Client: The target is a zinc- or iron-chelating domain-containing protein from Pseudomonadota.

Target sequence: MGKKRNKPMERVCDGCTACCDGWVRITIDGQEAWPGHPCPHSTGSGCAIYENRPDDPCRQFWCGWMLPNSPLPDWIKPDEAKVMVLFAKLTWQSLPVDVALPVGKRIPPRALNWLKAFAEREMRPLIWAECIEENGELQKEQLLYAWGPPAFQQAVQQWQAEGRKLW

Starting minibinder: NWEPIRAAEVLIRPRAELRDEDGRLLERPPLAVPAPGAQVRRDGEQMVVRVIYRGRPYTVSLRMVTLVPQ

A model of the two together, with the target as the first chain:
């Protein structure tokens, strides 16, 4: 990579399996993963086909923490902070809209408060999800929260009602 | 079983259908209701949200609501 960096070396996943475990909804070889329903190749500690991962979605996916020049602090690593941040999944009134997905049932308060403050400081409206549990099982549908001005909250309402995929 | 919703407000899309316990459609649904008492559960193929409006429970499809956090 280029030599422009005076900051720490690039990040590595180092045991994080959040995307393979279904905390972001993905389809692999026609099989869908979602919270509580991991990818069939997930071992609980890694990917059984890591060296032969498909390009789409696996090799092409970068969570926000892993991105070059990620603004997320080290402690917001998905498997540690229990949240996976996806930057700029949408645009509203020329502002980038970020999405935060829990790694678990809900985003822990410390991480959520940091993300709410980041959204305000950087003028980046935020959507986040919370899982719904029924009879001990996480459901595919999730609660969605909108953090931003009332007009943004109305836009999120409209996107949901249209069936628009928000991540 | 119903699961409680942690939010300040439930925003309701203008064309959403709110139905009472007898299945009757609320003719002039609100655009927002306070979230205390709001709940969610599965109803067949969809998820529904139950809200308390003017002291009465109503249900609405989950896809028609957005939550405002506390």
């Amino acid at each position: 990579m280029g030599k422009k960096r005076n900051k720490p070396m690039e990040r590595v996943c180092d045991g994080c399996t959040a995307c393979c475990d279904g905390w972001v909804r993905i389809t692999i070889d026609g099989q869908e993963a979602w919270p509580g329903h991991p990818c069939p190749h997930s071992t609980g500690s890694g990917c059984a086909i890591y060296e032969n991962r498909p390009d789409d979605p696996c090799r092409q996916f970068w969570c926000g923490w892993m991105l070059p020049n990620s603004p997320l602090p080290d402690w917001i690593k998905p498997d540690e902070a229990k949240v996976m941040v996806l930057f700029a999944k949408l645009t509203w009134q020329s502002l980038p809209v970020d999405v935060a997905l829990p790694v678990g049932k809900r985003i822990p308060p410390r991480a959520l408060n940091w993300l709410k403050a980041f959204a305000e400081r950087e003028m980046r409206p935020l959507i986040w999800a919370e899982c719904i549990e029924e009879n001990g099982e996480l459901q595919k549908e999730q609660l969605l929260y909108a953090w931003g001005p009332p007009a943004f909250q109305q836009a999120v309402q409209q996107w949901q009602a249209e069936g628009r995929k928000l991540w | 079983n119903w699961e409680p919703i942690r939010a300040a407000e439930v925003l309701i899309r203008p064309r959403a259908e709110l139905r009472d316990e007898d299945g009757r459609l609320l003719e002039r649904p609100p655009l927002a209701v306070p979230a205390p008492g709001a709940q969610v559960r599965r109803d067949g193929e969809q998820m529904v949200v139950r809200v308390i409006y003017r002291g009465r429970p109503y249900t609405v499809s989950l896809r028609m609501v957005t939550l405002v956090p506390q």

Consultant: The structures and outcomes here are model predictions, plausible but untested by experiment.

Client: The first variant is Leu67→Glu. This binder leucine packs against the target's Leu143 and Tyr145, and its backbone pairs with Leu144 and Ala146.

Consultant: It comes out far behind the starting design, our baseline, with no reliable predicted pose. A charge probably suits that hydrophobic patch poorly.

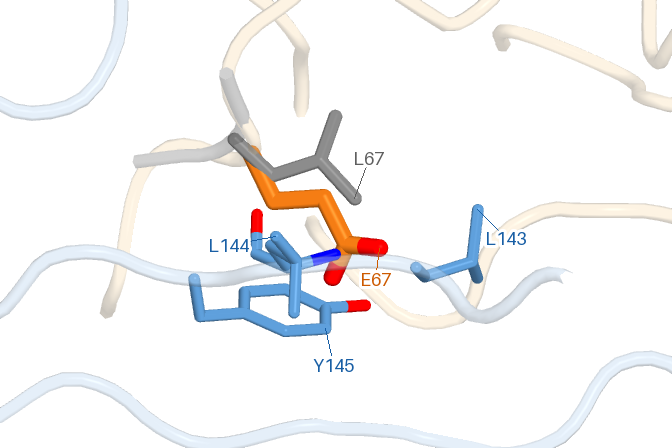
Leu67→Glu overlaid on the baseline pose near Leu143, Leu144 and Tyr145, with the old side chain gray, the new one orange and target residues blue. Only one of the repeated predictions is pictured each time, with dashes for its possible hydrogen bonds; the text counts only contacts that most of the models share.

Client: What about Leu67→Pro, at the same strand pairing?

Consultant: It is predicted to bind much worse, and its placement is uncertain. Proline lacks a backbone NH, so it likely disrupts the pairing as well as leucine's packing.

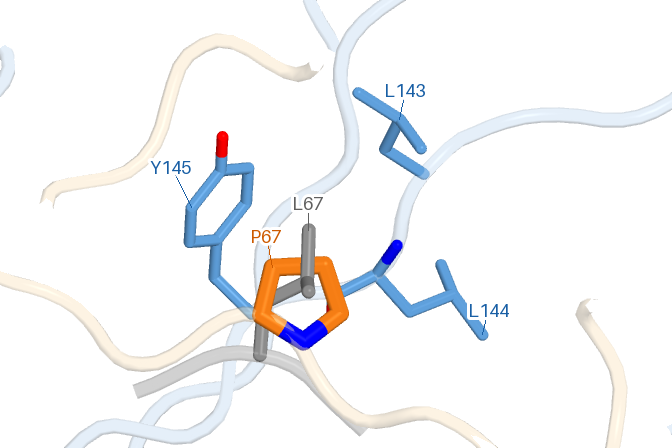
Pro67 overlaid on the baseline's Leu67, beside the target's Leu143, Leu144 and Tyr145.

Client: Pro69→Leu? The binder's proline rests against the target's Trp128, Tyr145 and Trp147.

Consultant: That falls behind in the prediction, without a dependable pose. A compact, rigid ring may fit these aromatics better than leucine does.

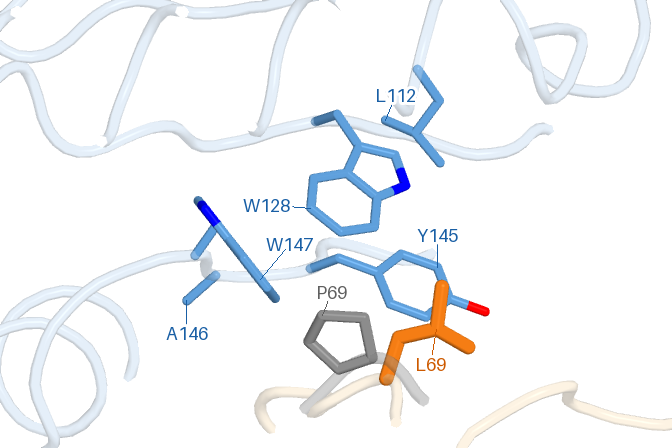
Pro69→Leu near the target's Trp128, Tyr145 and Trp147.

Client: Val65→Tyr, where the binder's backbone hydrogen-bonds to the target's Gln160?

Consultant: Predicted binding is far worse, and the arrangement is unclear. A backbone contact doesn't explain that, though the larger ring might disturb the binder's own strand.

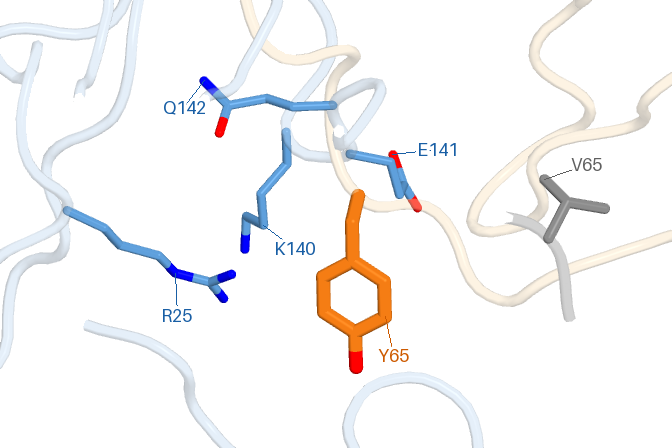
Val65→Tyr in overlay, with the target's Arg25, Lys140, Glu141 and Gln142.

Client: The binder's Glu3 forms a salt bridge with the target's Lys105 and a hydrogen bond to the Glu133 backbone. How does Glu3→Pro fare?

Consultant: It is predicted to bind worse, with no trustworthy pose. Proline may restrict the loop, and its side chain cannot hydrogen-bond.

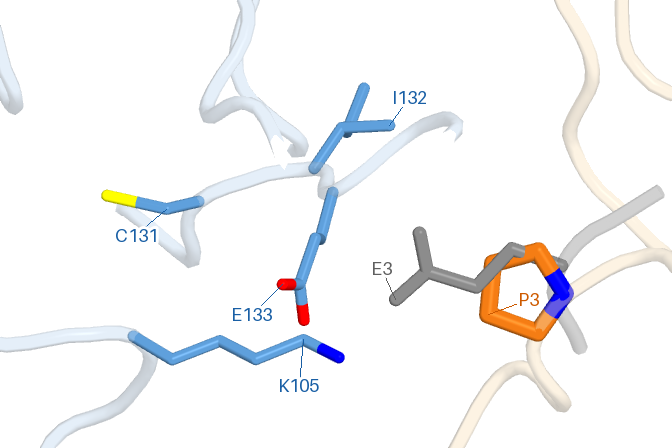
Glu3→Pro beside the target's Lys105, Ile132 and Glu133.

Client: Arg42→Asp? This binder arginine has a salt bridge with the target's Glu141, a hydrogen bond to Gln139 and a backbone hydrogen bond to Glu134.

Consultant: The variant trails far behind in the prediction and cannot be placed reliably. Reversing the charge probably turns attraction to this acidic loop into repulsion.

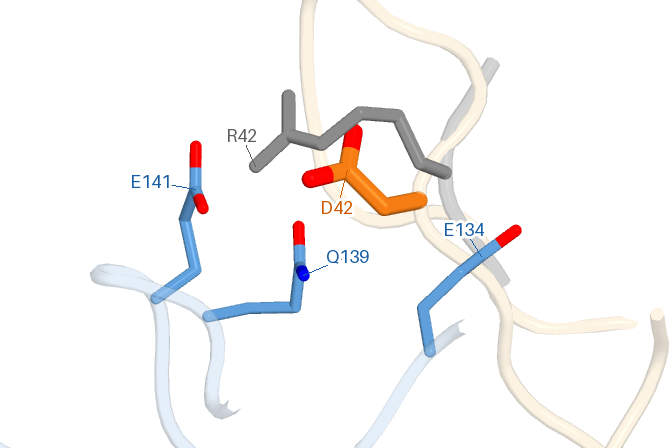
Arg42→Asp in overlay, with the target's Glu134, Gln139 and Glu141.

Client: And Met47→Gln, where the binder's methionine lies against the target's Ile132 and Glu141?

Consultant: It is predicted to bind much worse, leaving the pose in doubt. Glutamine is similar in size, but its polar tip likely covers Ile132 poorly.

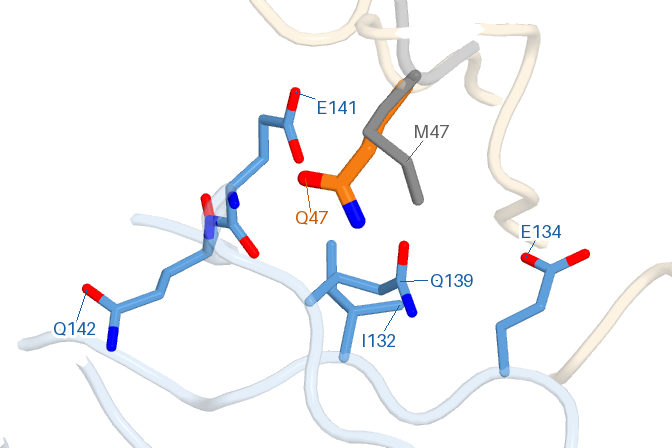
Met47→Gln in overlay, near the target's Ile132, Gln139 and Glu141.

Client: The binder's Arg13 hydrogen-bonds to the target's Gln158 and touches Ala161. What does Arg13→Tyr do?

Consultant: It comes out far behind, with no convincing predicted complex. The long, rigid side chain may fit badly against that helix.

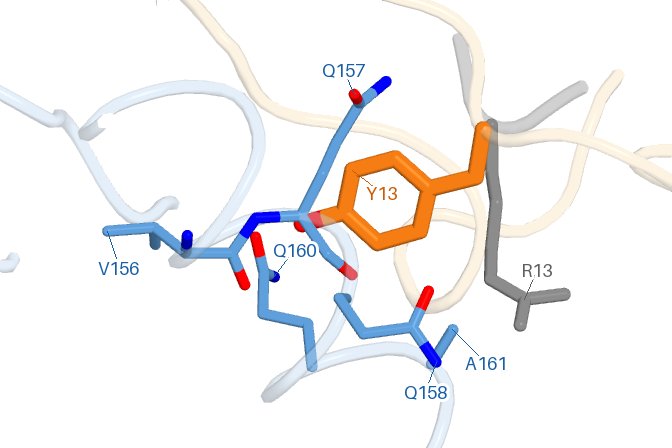
Arg13→Tyr in overlay, near the target's Gln157, Gln158 and Ala161.

Client: Arg42→Glu, again replacing the partner of the target's Glu141?

Consultant: Predicted binding is much worse here too, and the pose unresolved. Both acids do badly despite their different lengths, which points to charge.

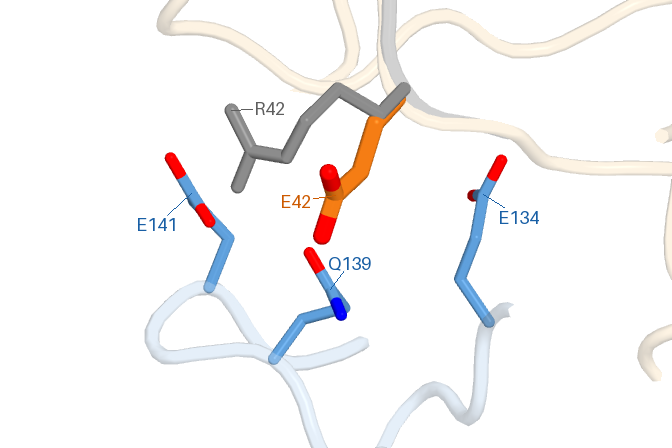
Arg42→Glu in overlay, with the target's Glu134, Gln139 and Glu141.

Client: How about Arg13→Lys, beside the target's Gln158 and Ala161?

Consultant: It is predicted to bind worse, and its position is uncertain. Positive charge alone seems insufficient; shape and hydrogen-bond geometry may matter more.

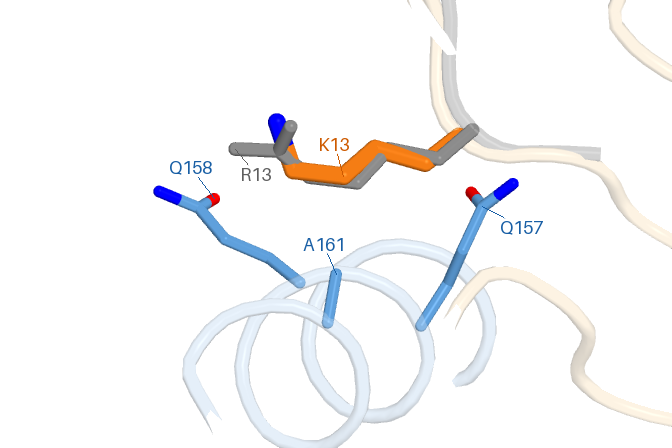
Arg13→Lys beside the target's Gln157, Gln158 and Ala161.

Client: Thr66→Phe? The binder's threonine packs against the target's Val156 and Gln157, and hydrogen-bonds to Gln160 and the Gln157 backbone.

Consultant: It comes out about level in the prediction, so the baseline stays. The ring gives up those hydrogen bonds but covers Gln153, Val156 and Gln157. The binder's Leu11 loses touch with Gln153, Leu11 and Ile12 lose their backbone bonds to Gln157, and Glu3 nears the target's like-charged Glu133. Gains and losses may cancel.

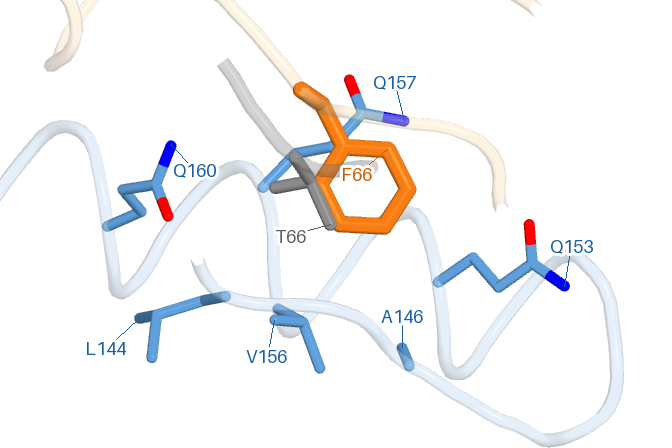
Thr66→Phe among the target's Gln153, Val156, Gln157 and Gln160.

Client: Arg63→Glu, a binder residue that only grazes the target's Gln160 and Ala161?

Consultant: The prediction puts it behind, without a settled pose. Such light contacts offer no clear explanation.

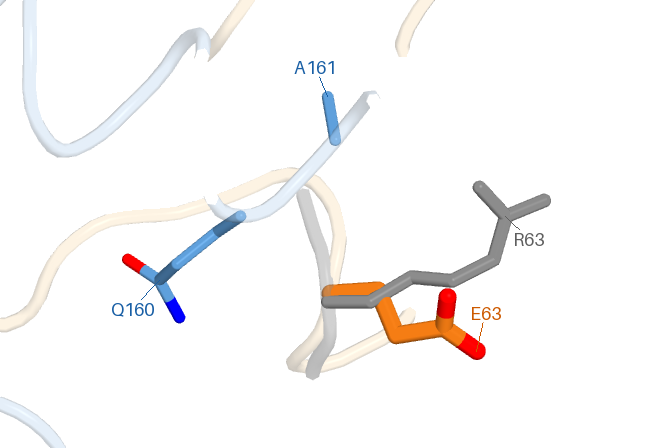
Arg63→Glu in overlay, near the target's Gln160 and Ala161.

Client: Met47→Glu, at the contact with the target's Ile132 and Glu141?

Consultant: It is predicted to bind far worse and has no reliable placement. As with glutamine, lost hydrophobic packing is the likely cause, and Glu141 may add repulsion.

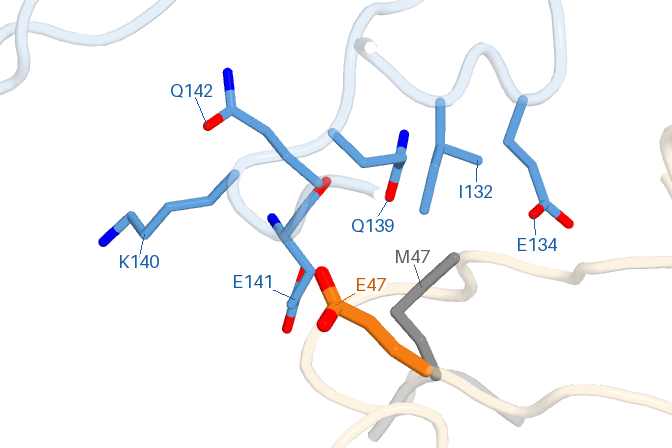
Met47→Glu in overlay, near the target's Ile132, Glu134 and Glu141.

Client: The binder's Glu45 just brushes the target's Glu141. What of Glu45→Phe?

Consultant: It lands far behind in the prediction, with the pose undetermined. The contacts don't account for this; the binder's own loop may need a polar residue.

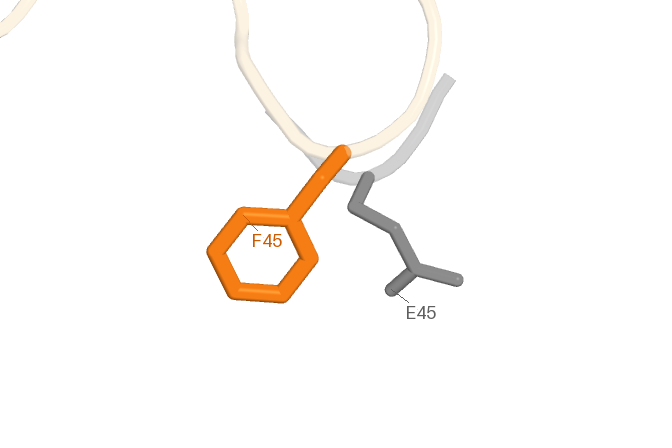
Glu45→Phe in overlay, with no target residue close enough to draw.

Client: Thr66→Asn, replacing the threonine against the target's Val156, Gln157 and Gln160?

Consultant: Predicted binding is much worse, with no dependable arrangement. Asparagine can hydrogen-bond, but probably lacks the nonpolar surface that threonine and phenylalanine offer Val156.

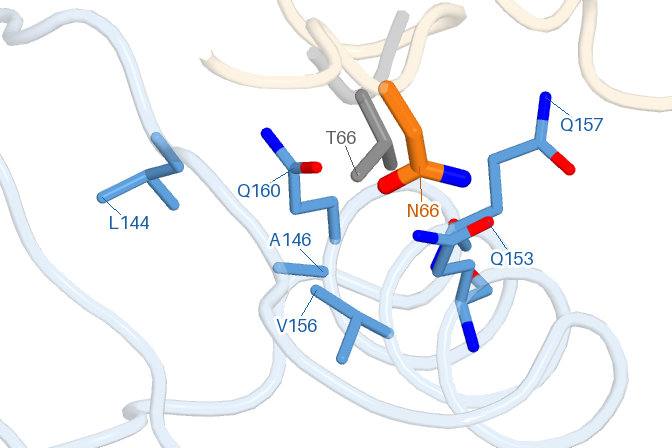
Thr66→Asn in overlay, near the target's Val156, Gln157 and Gln160.

Client: Ile5→Lys, where the binder's isoleucine leans on the target's Leu143?

Consultant: It comes out far behind in the prediction and cannot be positioned with confidence. Lysine likely spoils a hydrophobic contact.

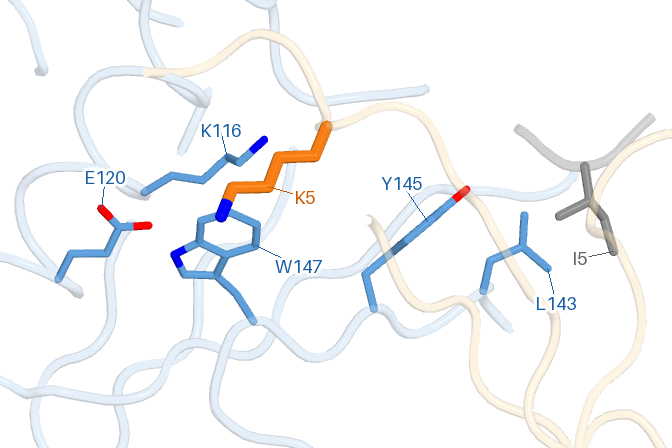
Ile5→Lys in overlay, near the target's Lys116, Leu143 and Tyr145.

Client: Glu3→Asn, replacing the residue that bonds to the target's Lys105 and the Glu133 backbone?

Consultant: It comes out ahead in the prediction and becomes the baseline. Asn3 only skims the target's Ile132, Glu133 and Glu134, so the salt bridge appears dispensable. Removing a negative charge near those glutamates may help, provided the residue stays polar and flexible, unlike proline.

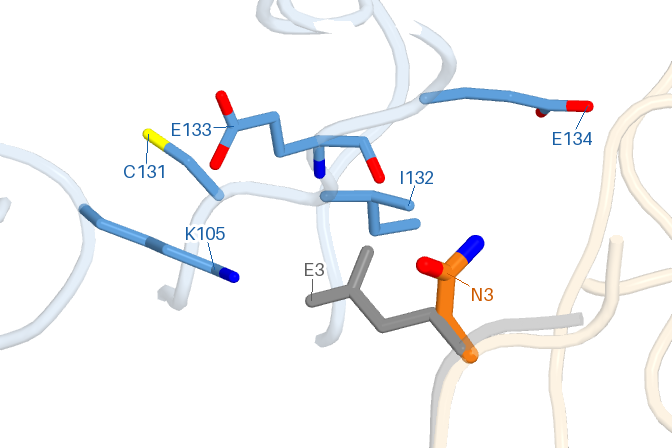
Glu3→Asn near the target's Lys105, Ile132, Glu133 and Glu134.

Client: On that baseline, Thr66→Val? The threonine packs against the target's Val156 and Gln157, with hydrogen bonds to Gln157 and Gln160.

Consultant: It is predicted to bind much better and is carried forward. Val66 keeps the packing without the hydrogen bonds, and the binder's Arg13 loses its bond to Gln158. The site seems to prefer a compact nonpolar group: valine has threonine's branched shape, which suits a strand, whereas asparagine is too polar and phenylalanine's bulk may displace neighbors.

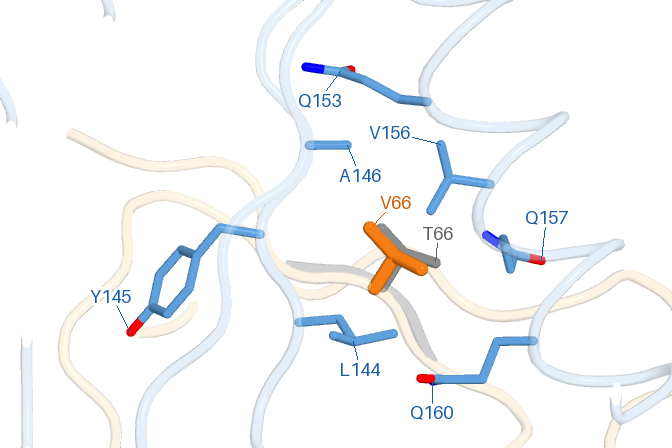
Thr66→Val among the target's Val156, Gln157 and Gln160.

Client: With Asn3 and Val66 in place, Arg13→His? The arginine now packs against the target's Gln157 and Ala161.

Consultant: This moves ahead in the prediction and is kept. His13 lies against Gln157, Gln158 and Ala161 and restores the hydrogen bond to Gln158, although the binder's Leu62 and Arg63 lose backbone bonds to Gln160 and Ala161, respectively. A small polar ring may combine packing and bonding at a reach that tyrosine and lysine miss, though those replaced arginine on the earlier baseline.

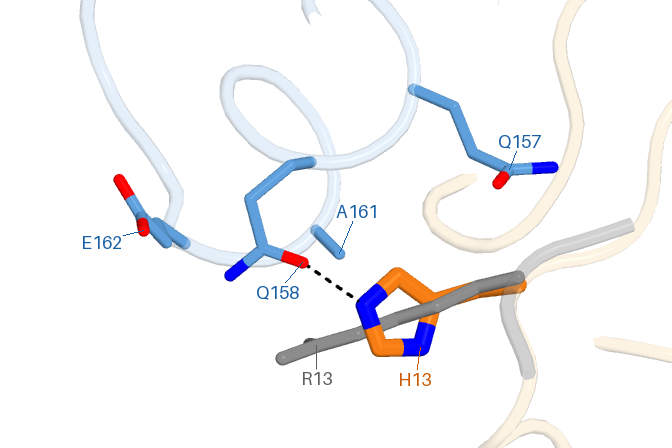
Arg13→His beside the target's Gln157, Gln158 and Ala161.

Client: Which design is best overall?

Consultant: The one with Glu3→Asn + Thr66→Val + Arg13→His, predicted to bind far better than the start. Its interface is modelled with confidence, and there Asn3 hydrogen-bonds to the target's Glu133 backbone.

Final sequence: NWNPIRAAEVLIHPRAELRDEDGRLLERPPLAVPAPGAQVRRDGEQMVVRVIYRGRPYTVSLRMVVLVPQ

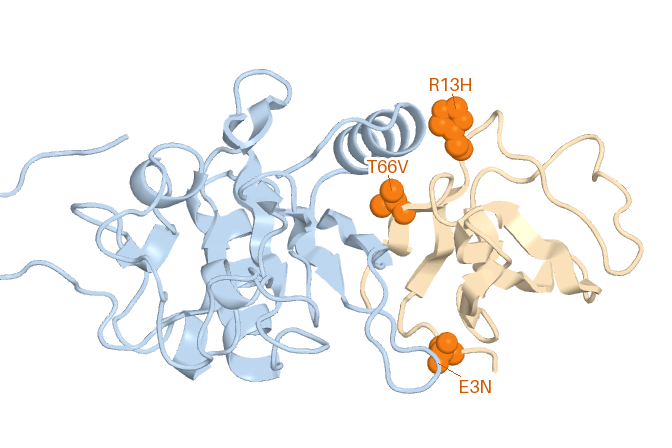
The whole final complex, with the target pale blue, the binder pale orange and side chains that differ from the start as orange spheres.

Client: So what does this target want from a binder?

Consultant: The predictions favor a binder strand paired with the target's Leu144 and Ala146, surrounded by hydrophobic contacts: Leu67 on the target's Leu143 and Tyr145, Ile5 on Leu143, Met47 on Ile132, and Pro69 among the aromatics. Against the target's helix, they favor a small, branched, nonpolar side chain at binder position 66 and histidine at 13. Near the acidic loop, they favor arginine at 42 and a neutral polar residue at 3.

They disfavor the polar or charged replacements at binder positions 5, 47, 66 and 67, acids at 42, proline at 3 or 67, leucine at 69, and tyrosine or lysine at 13. Val65, Arg63 and Glu45 are also best retained, since replacing them worsens predicted binding even though their side chains make little contact with the target.